Researcher: The target is a bacterial HTH luxR-type domain-containing protein: MQRPKLADAYARLTRRERQVLAWVAEGKTNAEIGHILETSTRTIAKHLEHIFEKLGVESRTAAARVVFEMRPKRDGRSRNPRKGSTRKRRP

The starting antibody Fv, with each chain numbered sequentially, is: VH: QVQLVQSGAEVKKPGSSVKVSCKSSGGSILMTVISWVRQAPGQGLDWMGGIAPVDDQTAYAQKFQGRVTISADIFSNTAYMELNSLTSEDTAVYFCARRPLGPRGYGMDVWGQGTTVTVSS VL: QSALTQPPAVSGTPGQRVTISCSGSDSIMGSNGINWYQQFPGTAPKLLIYSNNKRPSVVPDRFSGSKSGTSASLAISGLQSEDEAEYYCAASDRRSPYSVFGGGTQLTVL

Computed backbone of the complex, before any changes:
């Protein structure tokens, strides 16, 4: 189910692979990541193949889950009843 | 909402070191740049350095090169700044601030409350 | 000797439009977004303008930014006494964690 040591799996990624994985977790396409990182879509796909191999995952969704599982423990959701909303913040 | 909470005030002697922490809640530091900016009494904002936690890339202002170390731990969602060889000129409020990572010139949209460091004999 | 140059002080009267300039080298100004911050004494800076001319939703639209060549400007229209503060421009490198602040401009509302 979970990898025994998510920190170890992440540490085996190169810096470029960490960048690619992080943008995948943000919902970016390979073309968008290529634009952000100033490289080709094909190069991004090649990085993802290496990422999948190193993480032992078979899908983009599974790879993104590795990032989400690294996140810190959240405070309990605390709503301000008068203002009514808590929302996940995404850049 | 996203908050940056810094460690408490420090009183230090010349020649010592200080390490200030900056913990994010309500948002991950992964896709950000965390900067450290200080302000001496009556002075302007003085950018010290920053880190992109996604790949541990750092940058430092030349005047602090060799004395400052900035680090981040994405699992504890905390960034750190350590300043060595303190003198009275290092007495200041030390801020952490984050800016989103990305191709646009994003600004520092969340700031910590500041940590006062006083260096005196 | 900040890499970004701002006038040390500007002043205006209520209702007036004032501008604060920020200039730097081609290398700093050419590829970086220019940001503006407002700071009241004893508080952390607050982001007013990012990416040259974009405004966070909580910032009133009487604050605006522009950049042309090696110069950027913050404009404040309809000046109010509460606008009396220190204002900083900054540049952030889009490829590295590097940033630099201007020396700051004290705005006095007469």
């Amino acid at each position: 189910m979970q990898r025994p040591k998510l920190a170890d799996a992440y540490a085996r990624l190169t810096r470029r692979e960490r960048q690619v994985l992080a943008w995948v977790a943000e919902g970016k396409t390979n073309a968008e990541i290529g634009h952000i990182l100033e490289t080709s879509t094909r190069t991004i796909a090649k990085h993802l193949e290496h990422i999948f191999e190193k993480l032992g995952v078979e899908s983009r969704t599974a790879a993104a889950r590795v990032v989400f599982e690294m996140r810190p423990k959240r405070d309990g959701r605390s709503r301000n009843p008068r203002k009514g909303s808590t929302r996940k913040r995404r850049p | 909402q996203v908050q940056l909470v810094q460690s408490g005030a420090e009183v230090k002697k010349p020649g010592s070191s200080v390490k200030v922490s900056c913990k994010s809640s309500g948002g991950s530091i992964l896709m950000t740049v965390i900067s450290w900016v200080r302000q001496a009494p009556g002075q302007g904002l003085d950018w010290m350095g920053g880190i992109a936690p996604v790949d541990d890339q750092t940058a430092y202002a030349q005047k602090f090169q060799g004395r400052v170390t900035i680090s981040a731990d994405i699992f504890s969602n905390t960034a750190y700044m350590e300043l060595n060889s303190l003198t009275s000129e290092d007495t200041a409020v030390y801020f952490c601030a984050r800016r989103p990572l990305g191709p646009r010139g994003y600004g520092m949209d969340v700031w910590g409350q500041g940590t006062t460091v006083t260096v005196s004999s | 000797q900040s890499a970004l140059t701002q006038p040390p002080a500007v002043s205006g009267t209520p209702g007036q439009r004032v501008t604060i300039s920020c200039s730097g080298s081609d290398s700093i100004m050419g590829s970086n977004g220019i940001n503006w911050y407002q700071q009241f004494p004893g508080t952390a800076p607050k982001l007013l303008i990012y990416s040259n001319n974009k405004r966070p939703s909580v910032v009133p639209d009487r604050f605006s930014g522009s950049k042309s060549g090696t110069s950027a400007s913050l404009a404040i229209s309809g000046l109010q006494s509460e606008d009396e503060a220190e204002y900083y421009c900054a540049a952030s490198d889009r490829r590295s964690p590097y940033s630099v602040f201007g020396g700051g401009t004290q705005l006095t509302v007469l």

Modeller: All structures and outcomes here are predicted rather than measured, and real binding may differ.

Researcher: Is heavy P103->Y a gain, a loss or neutral for binding?

Modeller: A predicted loss. This CDR-H3 proline has no stable contact with the target, and with tyrosine the antibody cannot be placed reliably, so the contacts offer no explanation. The starting sequence remains the working design.

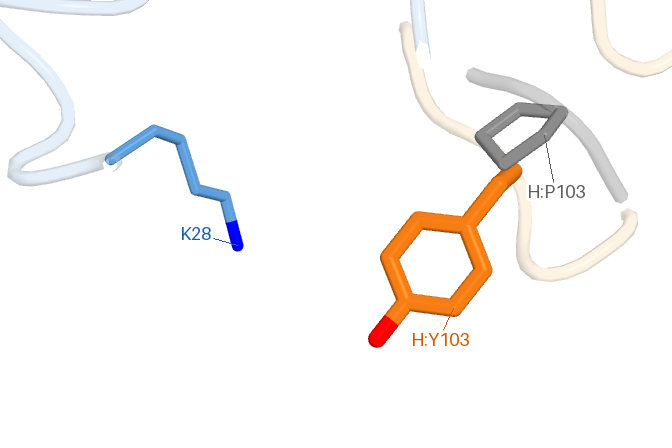
Heavy P103->Y near target K28, with the old side chain gray, the new one orange and the target's residues blue. In every panel, a dashed line is a polar contact in that particular model; the description keeps to bonds found in a majority of the models.

Researcher: If we introduce heavy M31->L, should we expect the binder to improve?

Modeller: Yes, improvement is expected, and the change is kept. Both side chains at this CDR-H1 position rest against target A22, W23 and E26, though the pose shifts. Leucine, shorter and less flexible, may fit that helical surface more neatly.

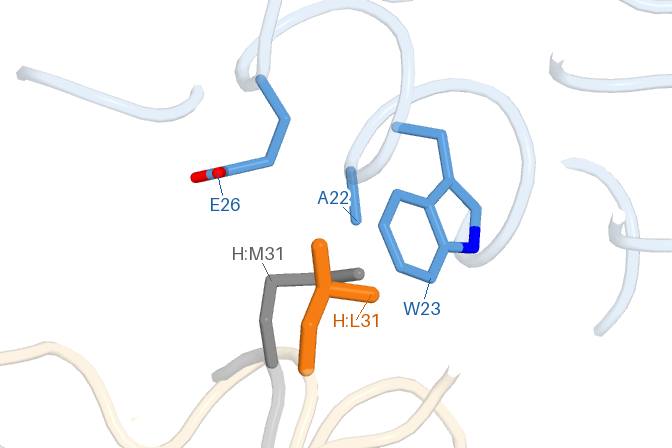
Heavy M31->L beside target A22, W23 and E26.

Researcher: With that leucine in place, does heavy P103->Y reduce affinity?

Modeller: Yes, predicted affinity falls, so proline stays. In the working design it now touches target I36, whereas tyrosine meets target W23 in an altered pose. The rigid proline may help shape the loop.

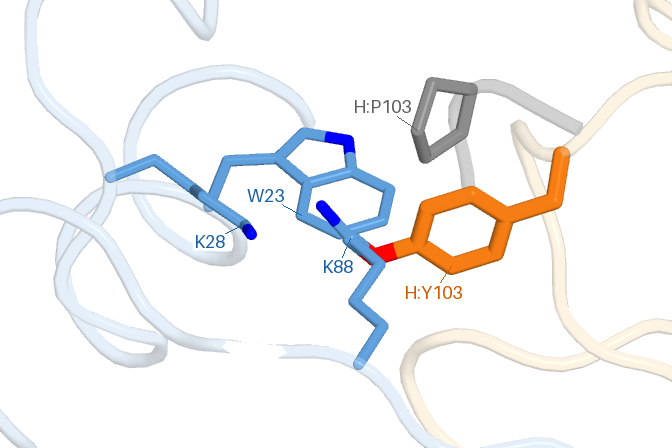
Heavy P103->Y near target W23, K28 and K88, with the old binder laid onto the new pose.

Researcher: Can you tell me whether heavy G105->D makes a weaker binder?

Modeller: Not weaker; it is predicted to be stronger, and joins the working design. Neither residue at this CDR-H3 position makes a lasting target contact. However, light R94 gains a hydrogen bond to the backbone of target I36, and light R95 settles against target E38, suggesting an indirect benefit.

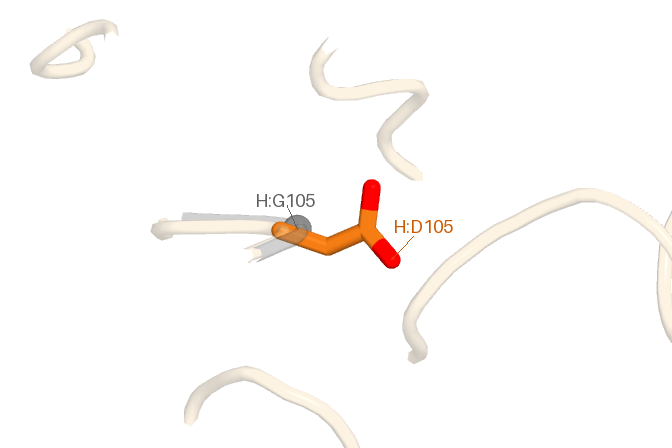
Heavy G105->D, with no target residue close enough to draw.

Researcher: On this background, how would you label heavy P103->Y: gain, loss or neutral?

Modeller: A computed loss, so proline is retained. Tyrosine keeps the contact with target I36 and adds target H35, but the antibody moves and light R95 stops packing against target E38. The extra bulk may cost more elsewhere than it gains locally.

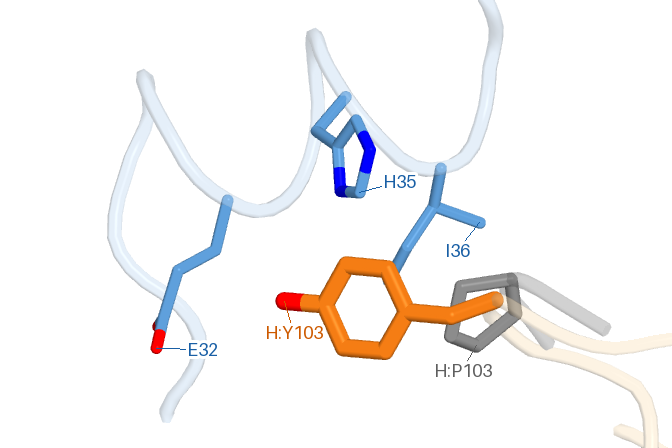
Heavy P103->Y near target E32, H35 and I36, with the old binder laid onto the new pose.

Researcher: Should we expect an improvement from light R95->Y?

Modeller: No, expect a large decline. This CDR-L3 arginine lies against target E38 and forms a salt bridge with it. Tyrosine still touches the glutamate and hydrogen-bonds to it, but the pose changes. The positive charge appears important, and arginine stays.

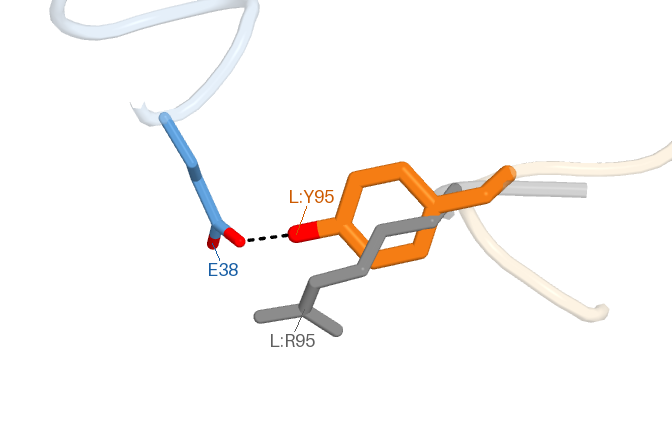
Light R95->Y beside target E38.

Researcher: Does heavy S28->W lower affinity for the target?

Modeller: No, it raises the predicted affinity, and this mutant becomes the working design. The CDR-H1 serine has no consistent partner, while tryptophan reaches target V67, M70, R71 and P72. Its broad ring probably buries nonpolar surface where the target's helix gives way to a loop.

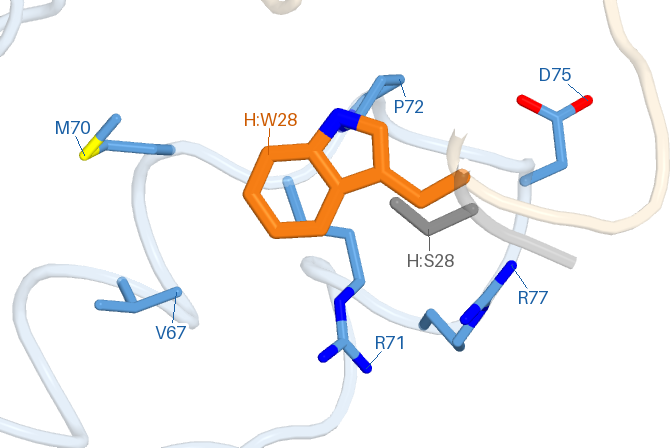
Heavy S28->W among target V67, M70, R71 and P72.

Researcher: I wonder whether heavy D56->G weakens binding.

Modeller: Not weaker, just about equivalent in the prediction, so aspartate stays. Glycine removes a salt bridge between CDR-H2 and target R18, while heavy D55 gains packing against target Q19. Either that compensates, or the bridge contributes little.

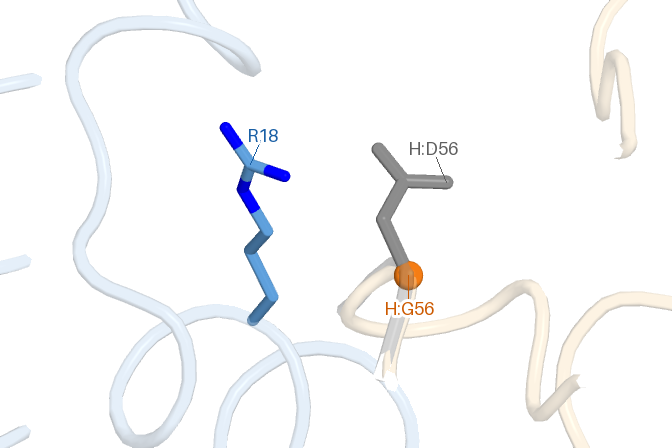
Heavy D56->G beside target R18.

Researcher: Gain, loss or neutral for heavy R104->D?

Modeller: Neutral, as modelled, and it is not carried forward. Neither side chain at this CDR-H3 position steadily engages the target, which may be why reversing the charge matters so little.

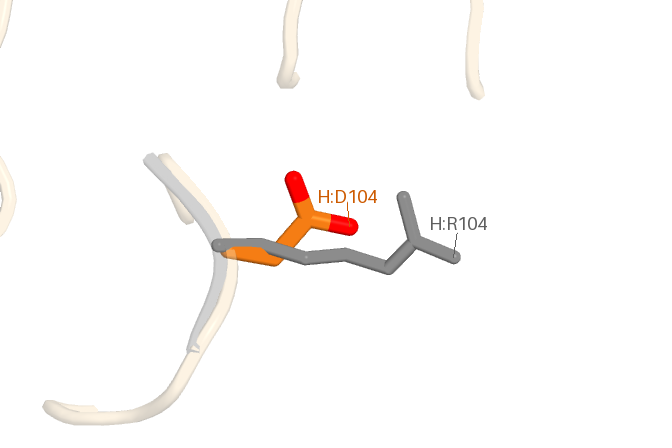
Heavy R104->D, with no target residue near enough to show.

Researcher: If we make heavy L30->I, should the binder improve?

Modeller: No, a decline is expected, so leucine stays. Both isomers touch target A22 from CDR-H1. Heavy F75 picks up target L6, but light R95 loses its packing against target E38. Branching nearer the backbone may nudge the loop, with effects across the interface.

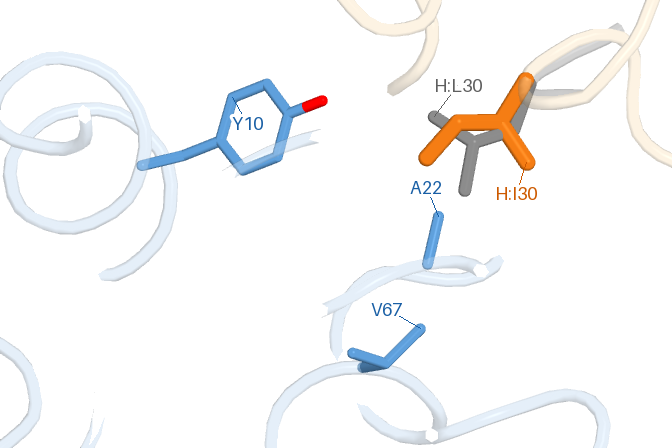
Heavy L30->I near target Y10, A22 and V67.

Researcher: Does light S31->G reduce affinity?

Modeller: No, computed affinity stays about the same, as might be expected when neither residue at this CDR-L1 position holds a contact with the target. The working design keeps serine.

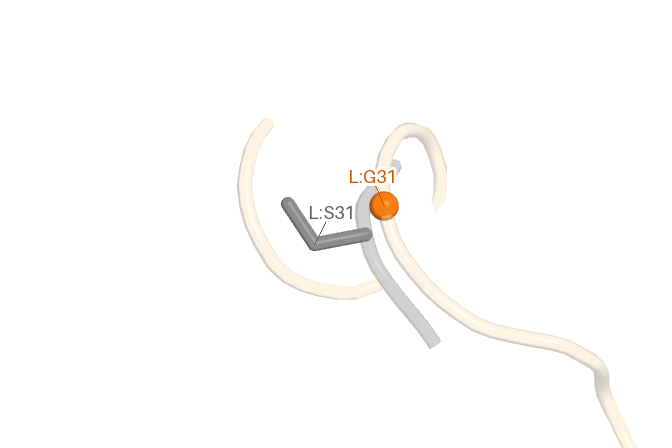
Light S31->G, with no target residue within drawing range.

Researcher: Would light R94->Y make this a weaker binder?

Modeller: Yes, it is predicted to be weaker, and is set aside. The CDR-L3 arginine forms both a salt bridge with target E38 and a hydrogen bond to the backbone of target I36. Tyrosine offers only a hydrogen bond to the glutamate, apparently too little to replace the pair.

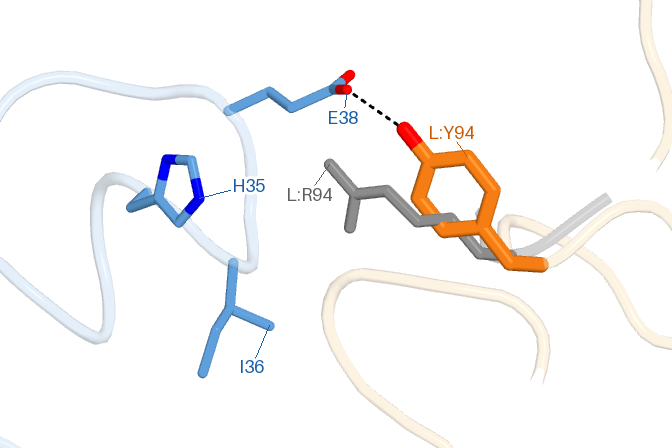
Light R94->Y near target H35, I36 and E38.

Researcher: How would you label heavy L31->F for binding?

Modeller: A large predicted loss, so leucine remains. It sits against target A22, W23 and E26, whereas the phenylalanine mutant has no dependable pose. The ring may be too bulky, though there are no reliable new contacts to confirm that.

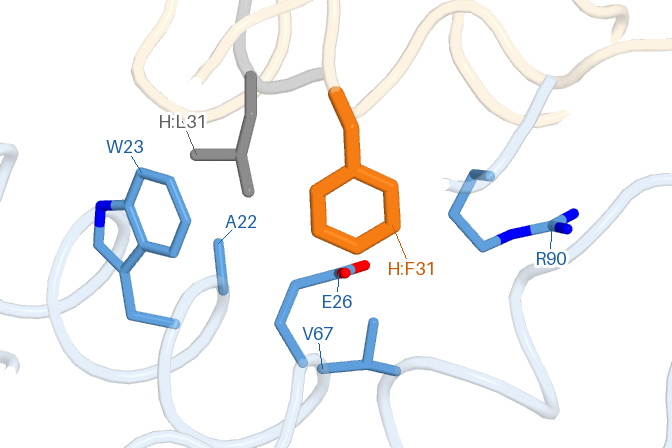
Heavy L31->F near target A22, W23 and E26.

Researcher: Should we expect heavy D55->W to improve the binder?

Modeller: No, expect a steep decline; aspartate stays. From CDR-H2 it leans on target R15 and hydrogen-bonds to target Q19. Tryptophan preserves a backbone hydrogen bond to R15 but loses the packing there, and merely rests against Q19. Target Y10 also loses its backbone hydrogen bond with heavy V54 and its contact with heavy I74, suggesting that the large ring unsettles its neighbours.

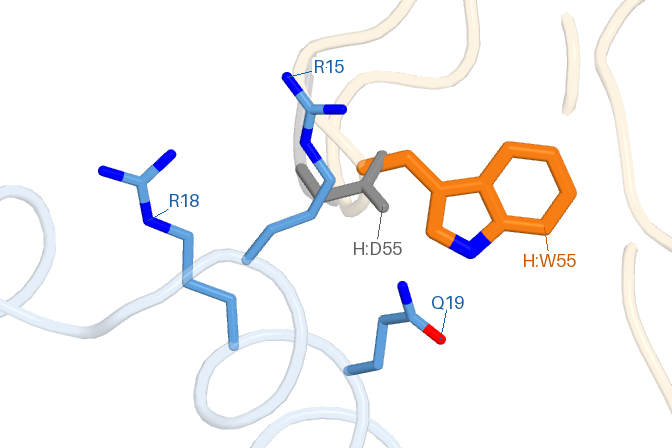
Heavy D55->W beside target R15, R18 and Q19.

Researcher: Does heavy L31->W reduce affinity?

Modeller: Yes, predicted affinity drops sharply, and leucine is kept. Its fit against target A22, W23 and E26 gives way to a complex that cannot be modelled with confidence. Together with phenylalanine, this suggests too little room for an aromatic ring.

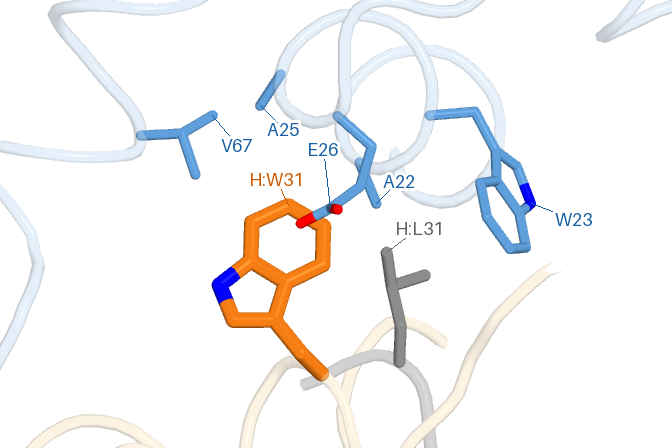
Heavy L31->W near target A22, W23, A25 and E26.

Researcher: Could you tell me if heavy W28->I weakens the binder?

Modeller: Yes, it is predicted to be much weaker, so tryptophan stays. Of target V67, M70, R71 and P72, isoleucine reaches only R71, although heavy I74 gains a contact with target M70. Being hydrophobic seems insufficient here without the ring's breadth.

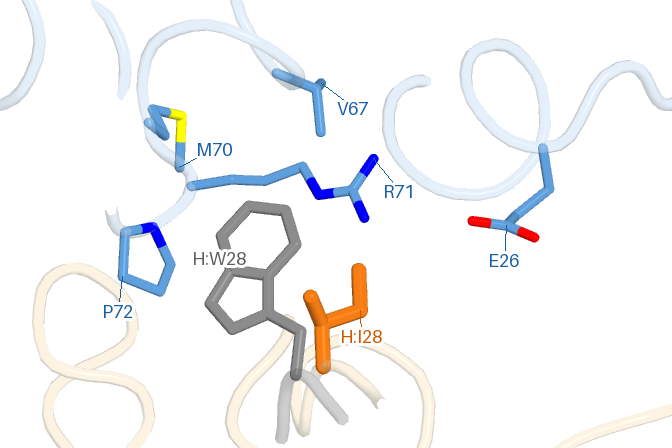
Heavy W28->I among target V67, M70, R71 and P72.

Researcher: Is heavy L31->M a gain, a loss or neutral?

Modeller: A predicted loss, leaving leucine in place. Methionine keeps target A22 and W23 but misses E26, and heavy L30 loses touch with target A22. This agrees with the earlier comparison: leucine's shape seems to suit the site better.

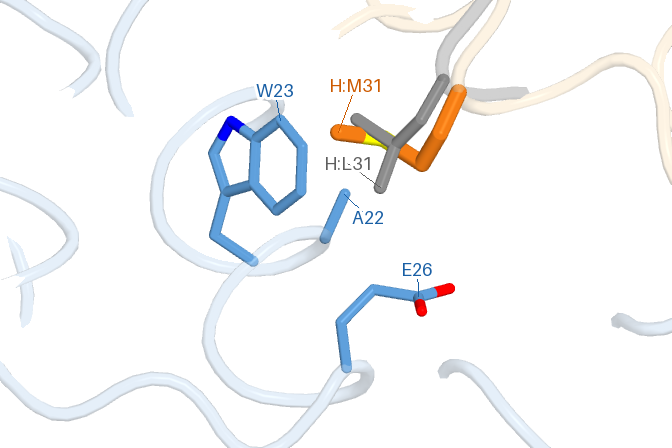
Heavy L31->M beside target A22, W23 and E26.

Researcher: Which design is best overall?

Modeller: The one carrying heavy S28->W, M31->L and G105->D. It is predicted to be far better than the start, with a confidently modelled interface: VH: QVQLVQSGAEVKKPGSSVKVSCKSSGGWILLTVISWVRQAPGQGLDWMGGIAPVDDQTAYAQKFQGRVTISADIFSNTAYMELNSLTSEDTAVYFCARRPLGPRDYGMDVWGQGTTVTVSS VL: QSALTQPPAVSGTPGQRVTISCSGSDSIMGSNGINWYQQFPGTAPKLLIYSNNKRPSVVPDRFSGSKSGTSASLAISGLQSEDEAEYYCAASDRRSPYSVFGGGTQLTVL

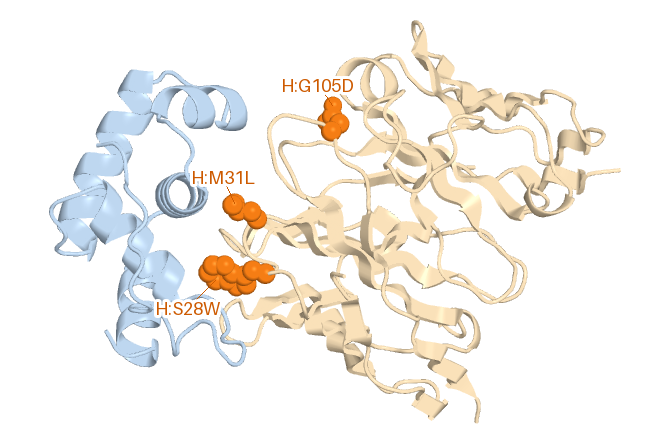
The whole final complex, with the target pale blue, the binder pale orange and side chains that differ from the start as orange spheres.

Researcher: What does this target want from a binder?

Modeller: The predictions favor a broad aromatic ring at heavy 28, covering target V67, M70, R71 and P72, and leucines at heavy 30 and 31 against the helix bearing target A22. They favor aspartate at heavy 55 for target R15 and Q19, and arginines at light 94 and 95 to pair with target E38. In CDR-H3 they prefer heavy P103 beside target I36, and heavy D105, which seems to act indirectly. Heavy V54 and the heavy framework residues I74, F75 and N77 also make contacts, but their preferences are untested.

The predictions argue against aromatic rings at heavy 31, tryptophan at heavy 55, isoleucine at heavy 28 or 30, and tyrosine at heavy 103 or in place of either of those light arginines. Added bulk appears to help where it covers unused target surface, and to hurt where a smaller residue already fits.